Designing an antibody against ferrous iron transport protein A

The target is ferrous iron transport protein A from Clostridia. Its site combines strands bearing hydrophobic side chains with neighbouring helices, loops and charged residues.

Target sequence: MYDLWGVGVGLSARIKTHDNSPENAAMRRRLMDIGFTEGAEIECVLAAPGGGIKAYLVRGSVIALREGDARLIKTGEAYAK

Starting antibody Fv: VH: EVQLVESGGGLVQPKGSLKLSCAASGFTFSNYLMNWVRQAPGKGLEWVARIMNPLLDYVTYYADSVKDRFTISRDDSQSMLYLQMNNLKTEDTAMYYCVRGVIDYWGQGTSVTVSS VL: DIQMTQSPASLSASVGETVTITCRASGNIGNDLAWFQQKQGKSPQLLVYNARRLADGVPSRFSGSGSGTQYSLKINSLQPEDFGSYYCQHLTISSATFGGGTKLEIK

Binder residues are marked HC (heavy chain) or LC (light chain), and unmarked residues are the target's. Numbering runs sequentially along each chain. All structures and binding changes here are computed, not measured. Each variant is built on and compared with the baseline, the best design so far.

1. Q: HC Leu56 in CDR-H2 packs against Ile53, Ala64, Leu65 and Arg66. HC Asp57 forms a salt bridge with Arg66, and LC Arg53 forms one with Glu43 while lying near Lys81. After HC Leu56Gly/HC Asp57Asn/LC Arg53Gln, how well is the binder predicted to bind? A: Far less well, so the baseline stays. No reliable pose emerges. Removing a hydrophobic side chain and two charge pairs together is probably too costly.

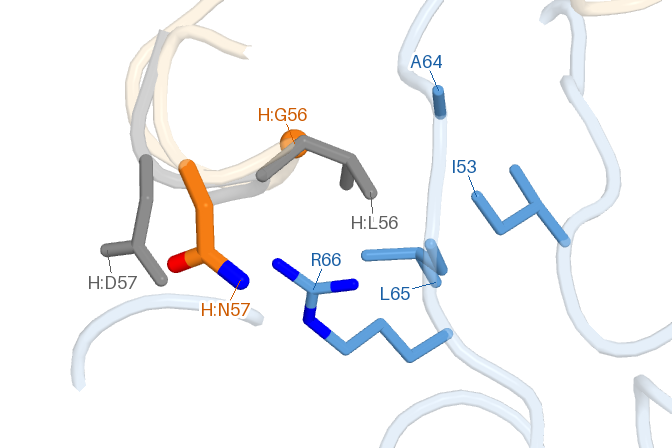
HC Leu56Gly/HC Asp57Asn overlaid on the baseline pose near Ile53, Ala64, Leu65 and Arg66, with old side chains gray, new ones orange and target residues blue. Dashes in these pictures mark polar contacts in a single prediction; the text counts only contacts that most of the models share.

2. Q: In CDR-H1, HC Asn31 hydrogen-bonds to Ser61 and touches Ile63, while HC Tyr32 bonds to the Gly60 backbone and rests on Ser61. HC Leu55 contacts Met27 and Ile34. Can I order HC Asn31Ile/HC Tyr32Ser/HC Leu55Tyr and expect to keep binding? A: No, predicted binding drops sharply, and the variant is discarded. Its placement is uncertain. Lost hydrogen bonds or a bulky ring against the helix could be responsible.

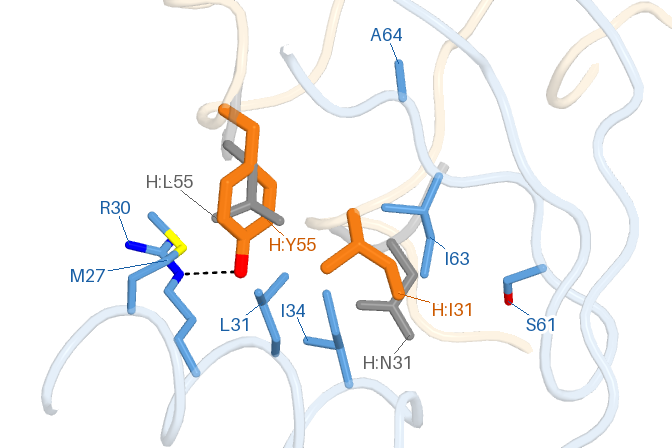
HC Leu55Tyr/HC Asn31Ile near Met27, Ile34, Ser61 and Ile63.

3. Q: HC Asp57 pairs with Arg66. Should I prioritize HC Asp57Glu? A: No, modelled binding falls steeply, so aspartate stays. Glutamate holds no lasting target contact. LC Arg53 gains a hydrogen bond to the Gly10 backbone, while LC Ile93 leaves Ala55. The charge is unchanged, so the extra methylene probably puts the carboxylate out of position.

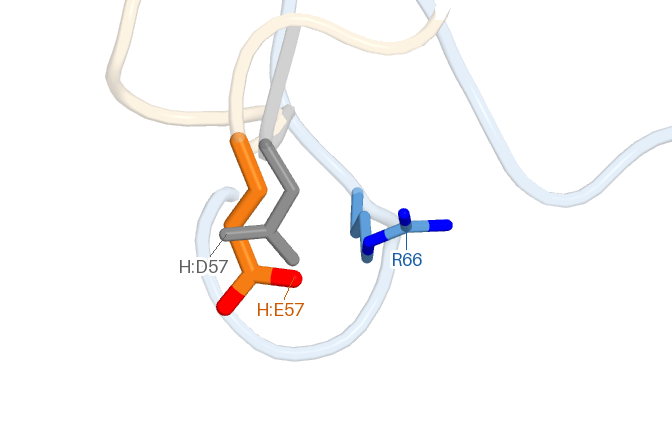
HC Asp57Glu beside Arg66.

4. Q: HC Leu33 grazes Val62 and Ala64, LC Asp32 grazes Val9, and LC Leu91 in CDR-L3 packs against Leu46. Is HC Leu33Asp/LC Asp32Phe/LC Leu91Glu predicted to be favourable or unfavourable? A: Strongly unfavourable, and the baseline stands. The model finds no dependable pose. Burying a charge against Leu46 is a plausible cost, though no mutation is isolated.

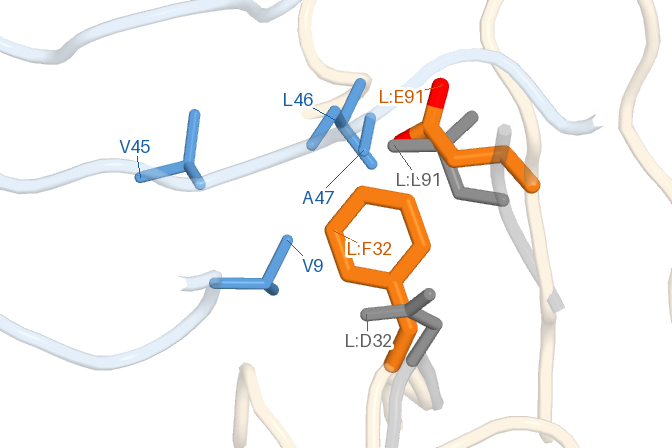
LC Asp32Phe/LC Leu91Glu overlaid on the baseline pose near Val9, Val45 and Leu46.

5. Q: HC Leu33 and LC Asp32 make only those glancing contacts, and LC Ala96 makes no consistent one. Should I expect HC Leu33Ala/LC Asp32Thr/LC Ala96Met to boost binding? A: No, expect a large decline, and the variant is set aside. No convincing pose forms, which such sparse contacts do not explain.

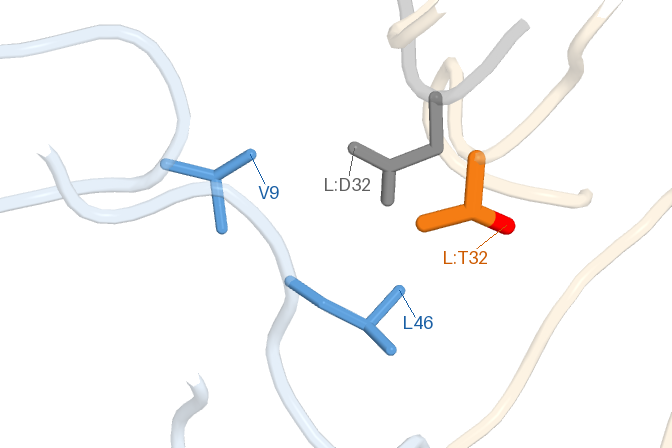
LC Asp32Thr near Val9 and Leu46.

6. Q: HC Tyr32 bonds to the Gly60 backbone, HC Leu33 skims Val62 and Ala64, and HC Gly101 in CDR-H3 has no regular contact. Does HC Tyr32Val/HC Leu33Asp/HC Gly101Ser improve predicted binding? A: Yes, and it becomes the baseline. HC Ser101 hydrogen-bonds to the Val62 backbone, while HC Val32 and HC Asp33 only brush the target. HC Arg100 takes over the Gly60 bond, LC Tyr49 replaces LC Asn50 in bonding Glu43, and LC Asp32 reaches Leu46. HC Asn31 loses its Ser61 bond and HC Leu55 leaves Ile34. Satisfying more of the target backbone may help, but the three mutations share the credit.

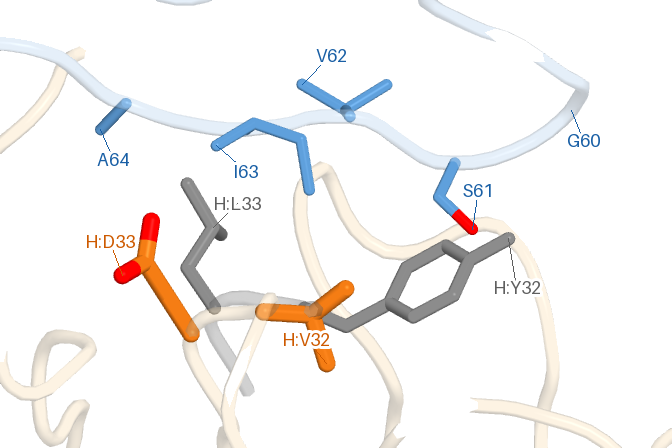
HC Tyr32Val/HC Leu33Asp beside the stretch from Gly60 to Ala64.

7. Q: HC Asn31 now rests on Ile34, HC Asp57 still pairs with Arg66, and LC Thr92 grazes Leu46. After HC Asn31Lys/HC Asp57Glu/LC Thr92Met, how well should the binder bind? A: Probably far less well, so none is kept. The pose is unresolved. HC Asp57Glu, damaging alone in variant 3, may be sufficient explanation.

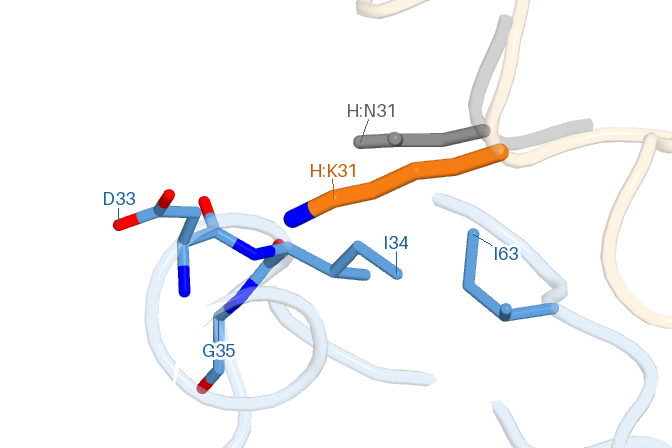
HC Asn31Lys overlaid on the baseline pose near Asp33, Ile34 and Ile63.

8. Q: HC Asn31 contacts Ile34, HC Val32 brushes Ser61, Val62 and Ile63, and LC Asn50 in CDR-L2 packs against Val45. Can I order HC Asn31Ile/HC Val32Pro/LC Asn50Glu and expect binding to hold? A: No, a large loss is predicted, and the baseline remains. The binder has no trustworthy placement. Proline may distort CDR-H1, and the new glutamate may be repelled by Glu43.

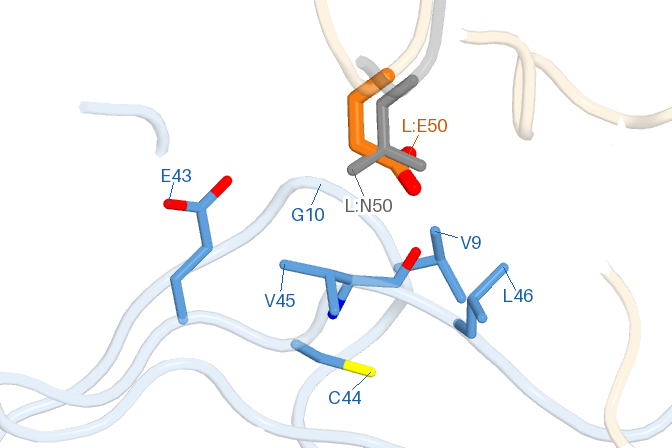
LC Asn50Glu overlaid on the baseline pose near Glu43 and Val45.

9. Q: HC Arg100 bonds to the Gly60 backbone, LC Asp32 touches Leu46, and the framework residue LC Tyr49 bonds to Glu43 and lies against Val45. Should I prioritize HC Arg100Tyr/LC Asp32Arg/LC Tyr49Ser? A: No, computed binding falls a long way, and it is dropped. LC Arg32 still touches Leu46, but HC Tyr100 merely grazes Ser61 and LC Ser49 loses contact. HC Asn53 also loses its bond to the Ala64 backbone. Three missing hydrogen bonds probably contribute.

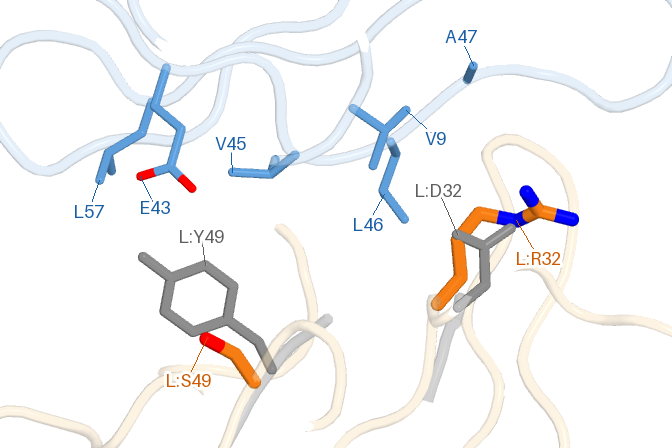
LC Asp32Arg/LC Tyr49Ser near Glu43, Val45 and Leu46.

10. Q: HC Pro54 skims Arg30, LC Tyr49 bonds to Glu43, and LC Ile93 sits against Leu46, Ala48 and Ile53. Is HC Pro54Ala/LC Tyr49Trp/LC Ile93Met favourable or unfavourable in the model? A: Very unfavourable, leaving the baseline unchanged. LC Trp49 packs against Val45 and Leu57 without the Glu43 bond, LC Met93 adds Ala55, and HC Ala54 has no stable contact. HC Leu55 gains a backbone bond to Arg66 and LC Thr92 meets Pro49, but HC Leu56 leaves Leu65 and HC Val102 leaves Leu46. The new contacts apparently cannot offset these losses.

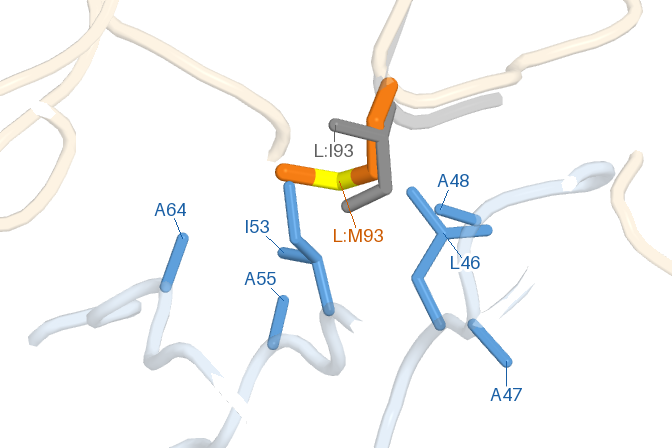
LC Ile93Met among Leu46, Ala48, Ile53 and Ala55.

11. Q: HC Val102 in CDR-H3 packs against Leu46 and Val62. Should I expect HC Val102Ile to boost binding? A: Yes, a boost is predicted, and this is the new baseline. Isoleucine touches the same two residues. Its extra carbon probably fills the hydrophobic space more snugly while keeping valine's branched shape.

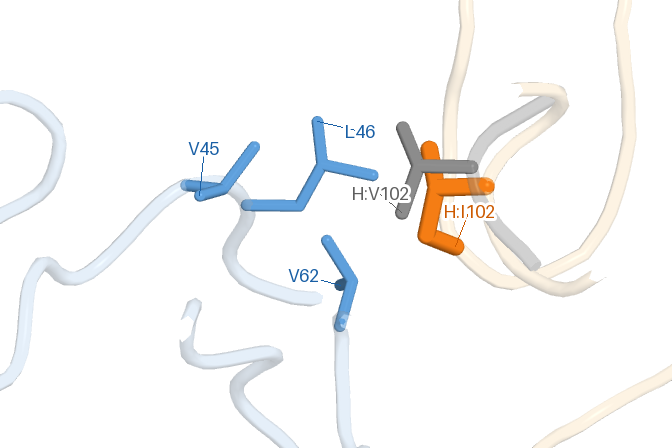
HC Val102Ile near Val45, Leu46 and Val62.

12. Q: HC Leu55 rests on Met27, HC Arg100 bonds to the Gly60 backbone, and LC Tyr49 bonds to Glu43. Does HC Leu55Gln/HC Arg100Tyr/LC Tyr49His improve modelled binding? A: No, it is much worse and is not retained. No pose is well supported. The variant changes both hydrogen-bonding side chains and puts a polar one against methionine, any of which could hurt.

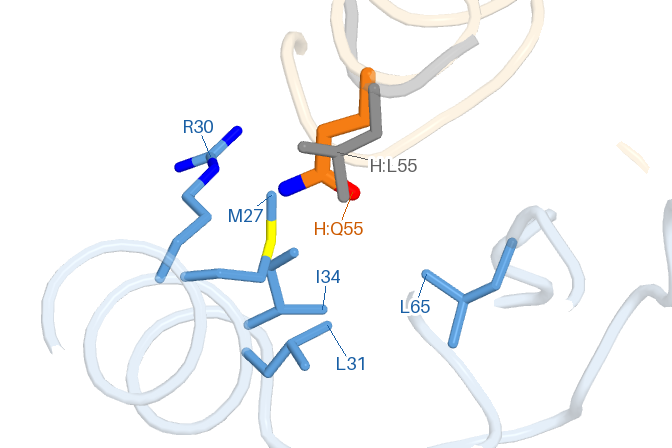
HC Leu55Gln overlaid on the baseline pose near Met27, Arg30 and Ile34.

13. Q: LC Asp32 in CDR-L1 touches Leu46. After LC Asp32Thr, how well is the binder expected to bind? A: Less well, so aspartate is kept. Threonine still touches Leu46, and LC Arg53 now packs against Lys81. Crowding those positive charges might cost something, but the contacts offer no clear explanation.

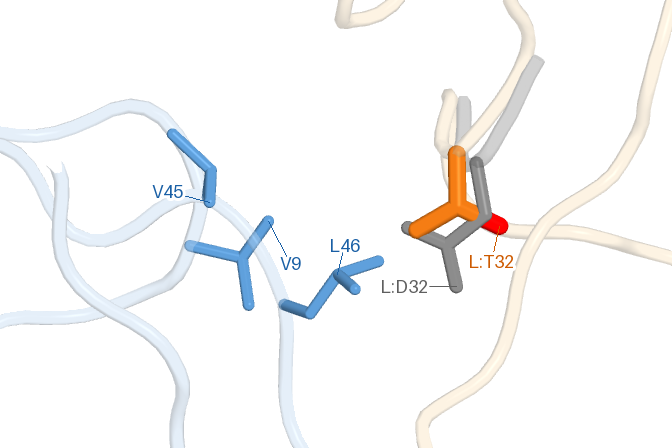
LC Asp32Thr near Val9, Val45 and Leu46.

14. Q: HC Ser30 has no persistent contact, HC Ile102 packs against Leu46 and Val62, and LC Ile93 against Leu46, Ala48 and Ile53. Can I order HC Ser30Glu/HC Ile102Phe/LC Ile93Leu and expect to keep binding? A: No, predicted binding drops heavily, and the baseline stays. HC Glu30 only grazes Arg30, HC Phe102 adds Ala55, and LC Leu93 trades Leu46 for Ala47. The ring may be too bulky, or leucine the wrong shape.

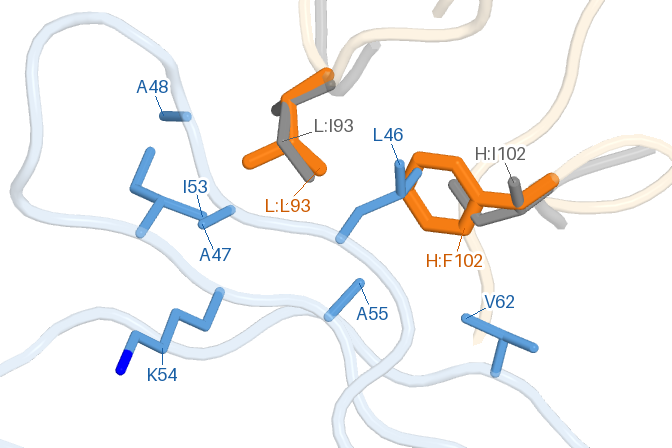
LC Ile93Leu/HC Ile102Phe around Leu46, Ile53, Ala55 and Val62.

15. Q: HC Asp33 brushes Ala64, and HC Pro54 currently has no steady partner. HC Leu56 packs against Ile53, Ala64 and Leu65 and makes a backbone hydrogen bond to Arg66. Should I prioritize HC Asp33Ser/HC Pro54Glu/HC Leu56Ile? A: Yes, predicted binding rises, and all three are carried forward. HC Glu54 forms a salt bridge with Arg30, and HC Ile56 keeps leucine's contacts while also packing against Arg66. HC Ser33 makes no lasting contact, and LC Asp32 leaves Leu46. The new charge pair and fuller packing plausibly help, though neither is tested alone.

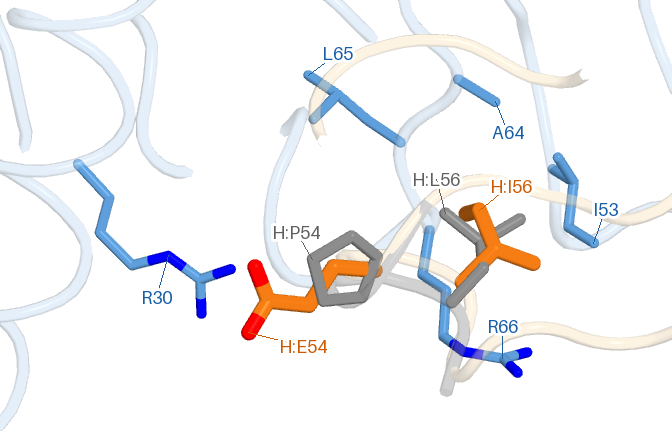
HC Leu56Ile/HC Pro54Glu near Arg30, Ile53, Ala64, Leu65 and Arg66.

Variant 15 is the best design overall, with a confidently modelled interface and far better predicted binding than the start. It carries HC Tyr32Val/HC Leu33Ser/HC Pro54Glu/HC Leu56Ile/HC Gly101Ser/HC Val102Ile.

Final sequence: VH: EVQLVESGGGLVQPKGSLKLSCAASGFTFSNVSMNWVRQAPGKGLEWVARIMNELIDYVTYYADSVKDRFTISRDDSQSMLYLQMNNLKTEDTAMYYCVRSIIDYWGQGTSVTVSS VL: DIQMTQSPASLSASVGETVTITCRASGNIGNDLAWFQQKQGKSPQLLVYNARRLADGVPSRFSGSGSGTQYSLKINSLQPEDFGSYYCQHLTISSATFGGGTKLEIK

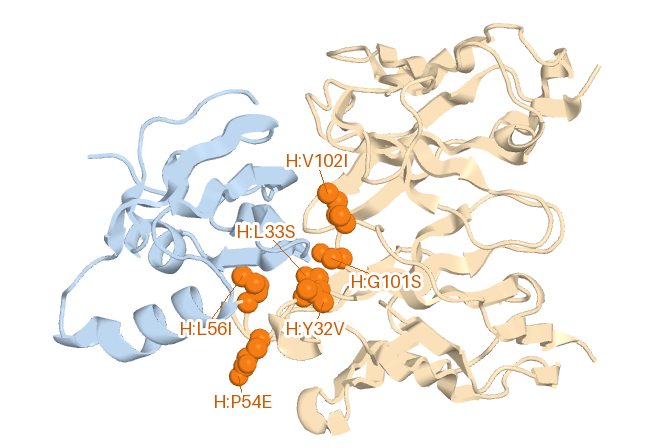
The whole final complex, with the target pale blue, the binder pale orange and side chains that differ from the start as orange spheres.

The predictions favour aliphatic side chains over the target's hydrophobic surface: HC Ile102 against Val45 and Val62, HC Ile56 against Ile53, Ala64 and Leu65, HC Leu55 against Met27, and LC Leu91 and LC Ile93 around Leu46. They also favour complementary charges, pairing HC Asp57 with Arg66, HC Glu54 with Arg30 and LC Arg53 with Glu43. LC Tyr49 adds a hydrogen bond to Glu43, while HC Arg100, HC Ser101, HC Asn53 and LC Asn50 bond to the backbone at Gly60, Val62, Ala64 and Val45 respectively.

Single mutations give the firmest guidance: prefer isoleucine to valine at HC 102, and avoid glutamate at HC 57 and threonine at LC 32. Combined mutations argue more tentatively against replacing HC Asn31, HC Arg100 or LC Tyr49, and against polar side chains or bulky rings at the aliphatic positions.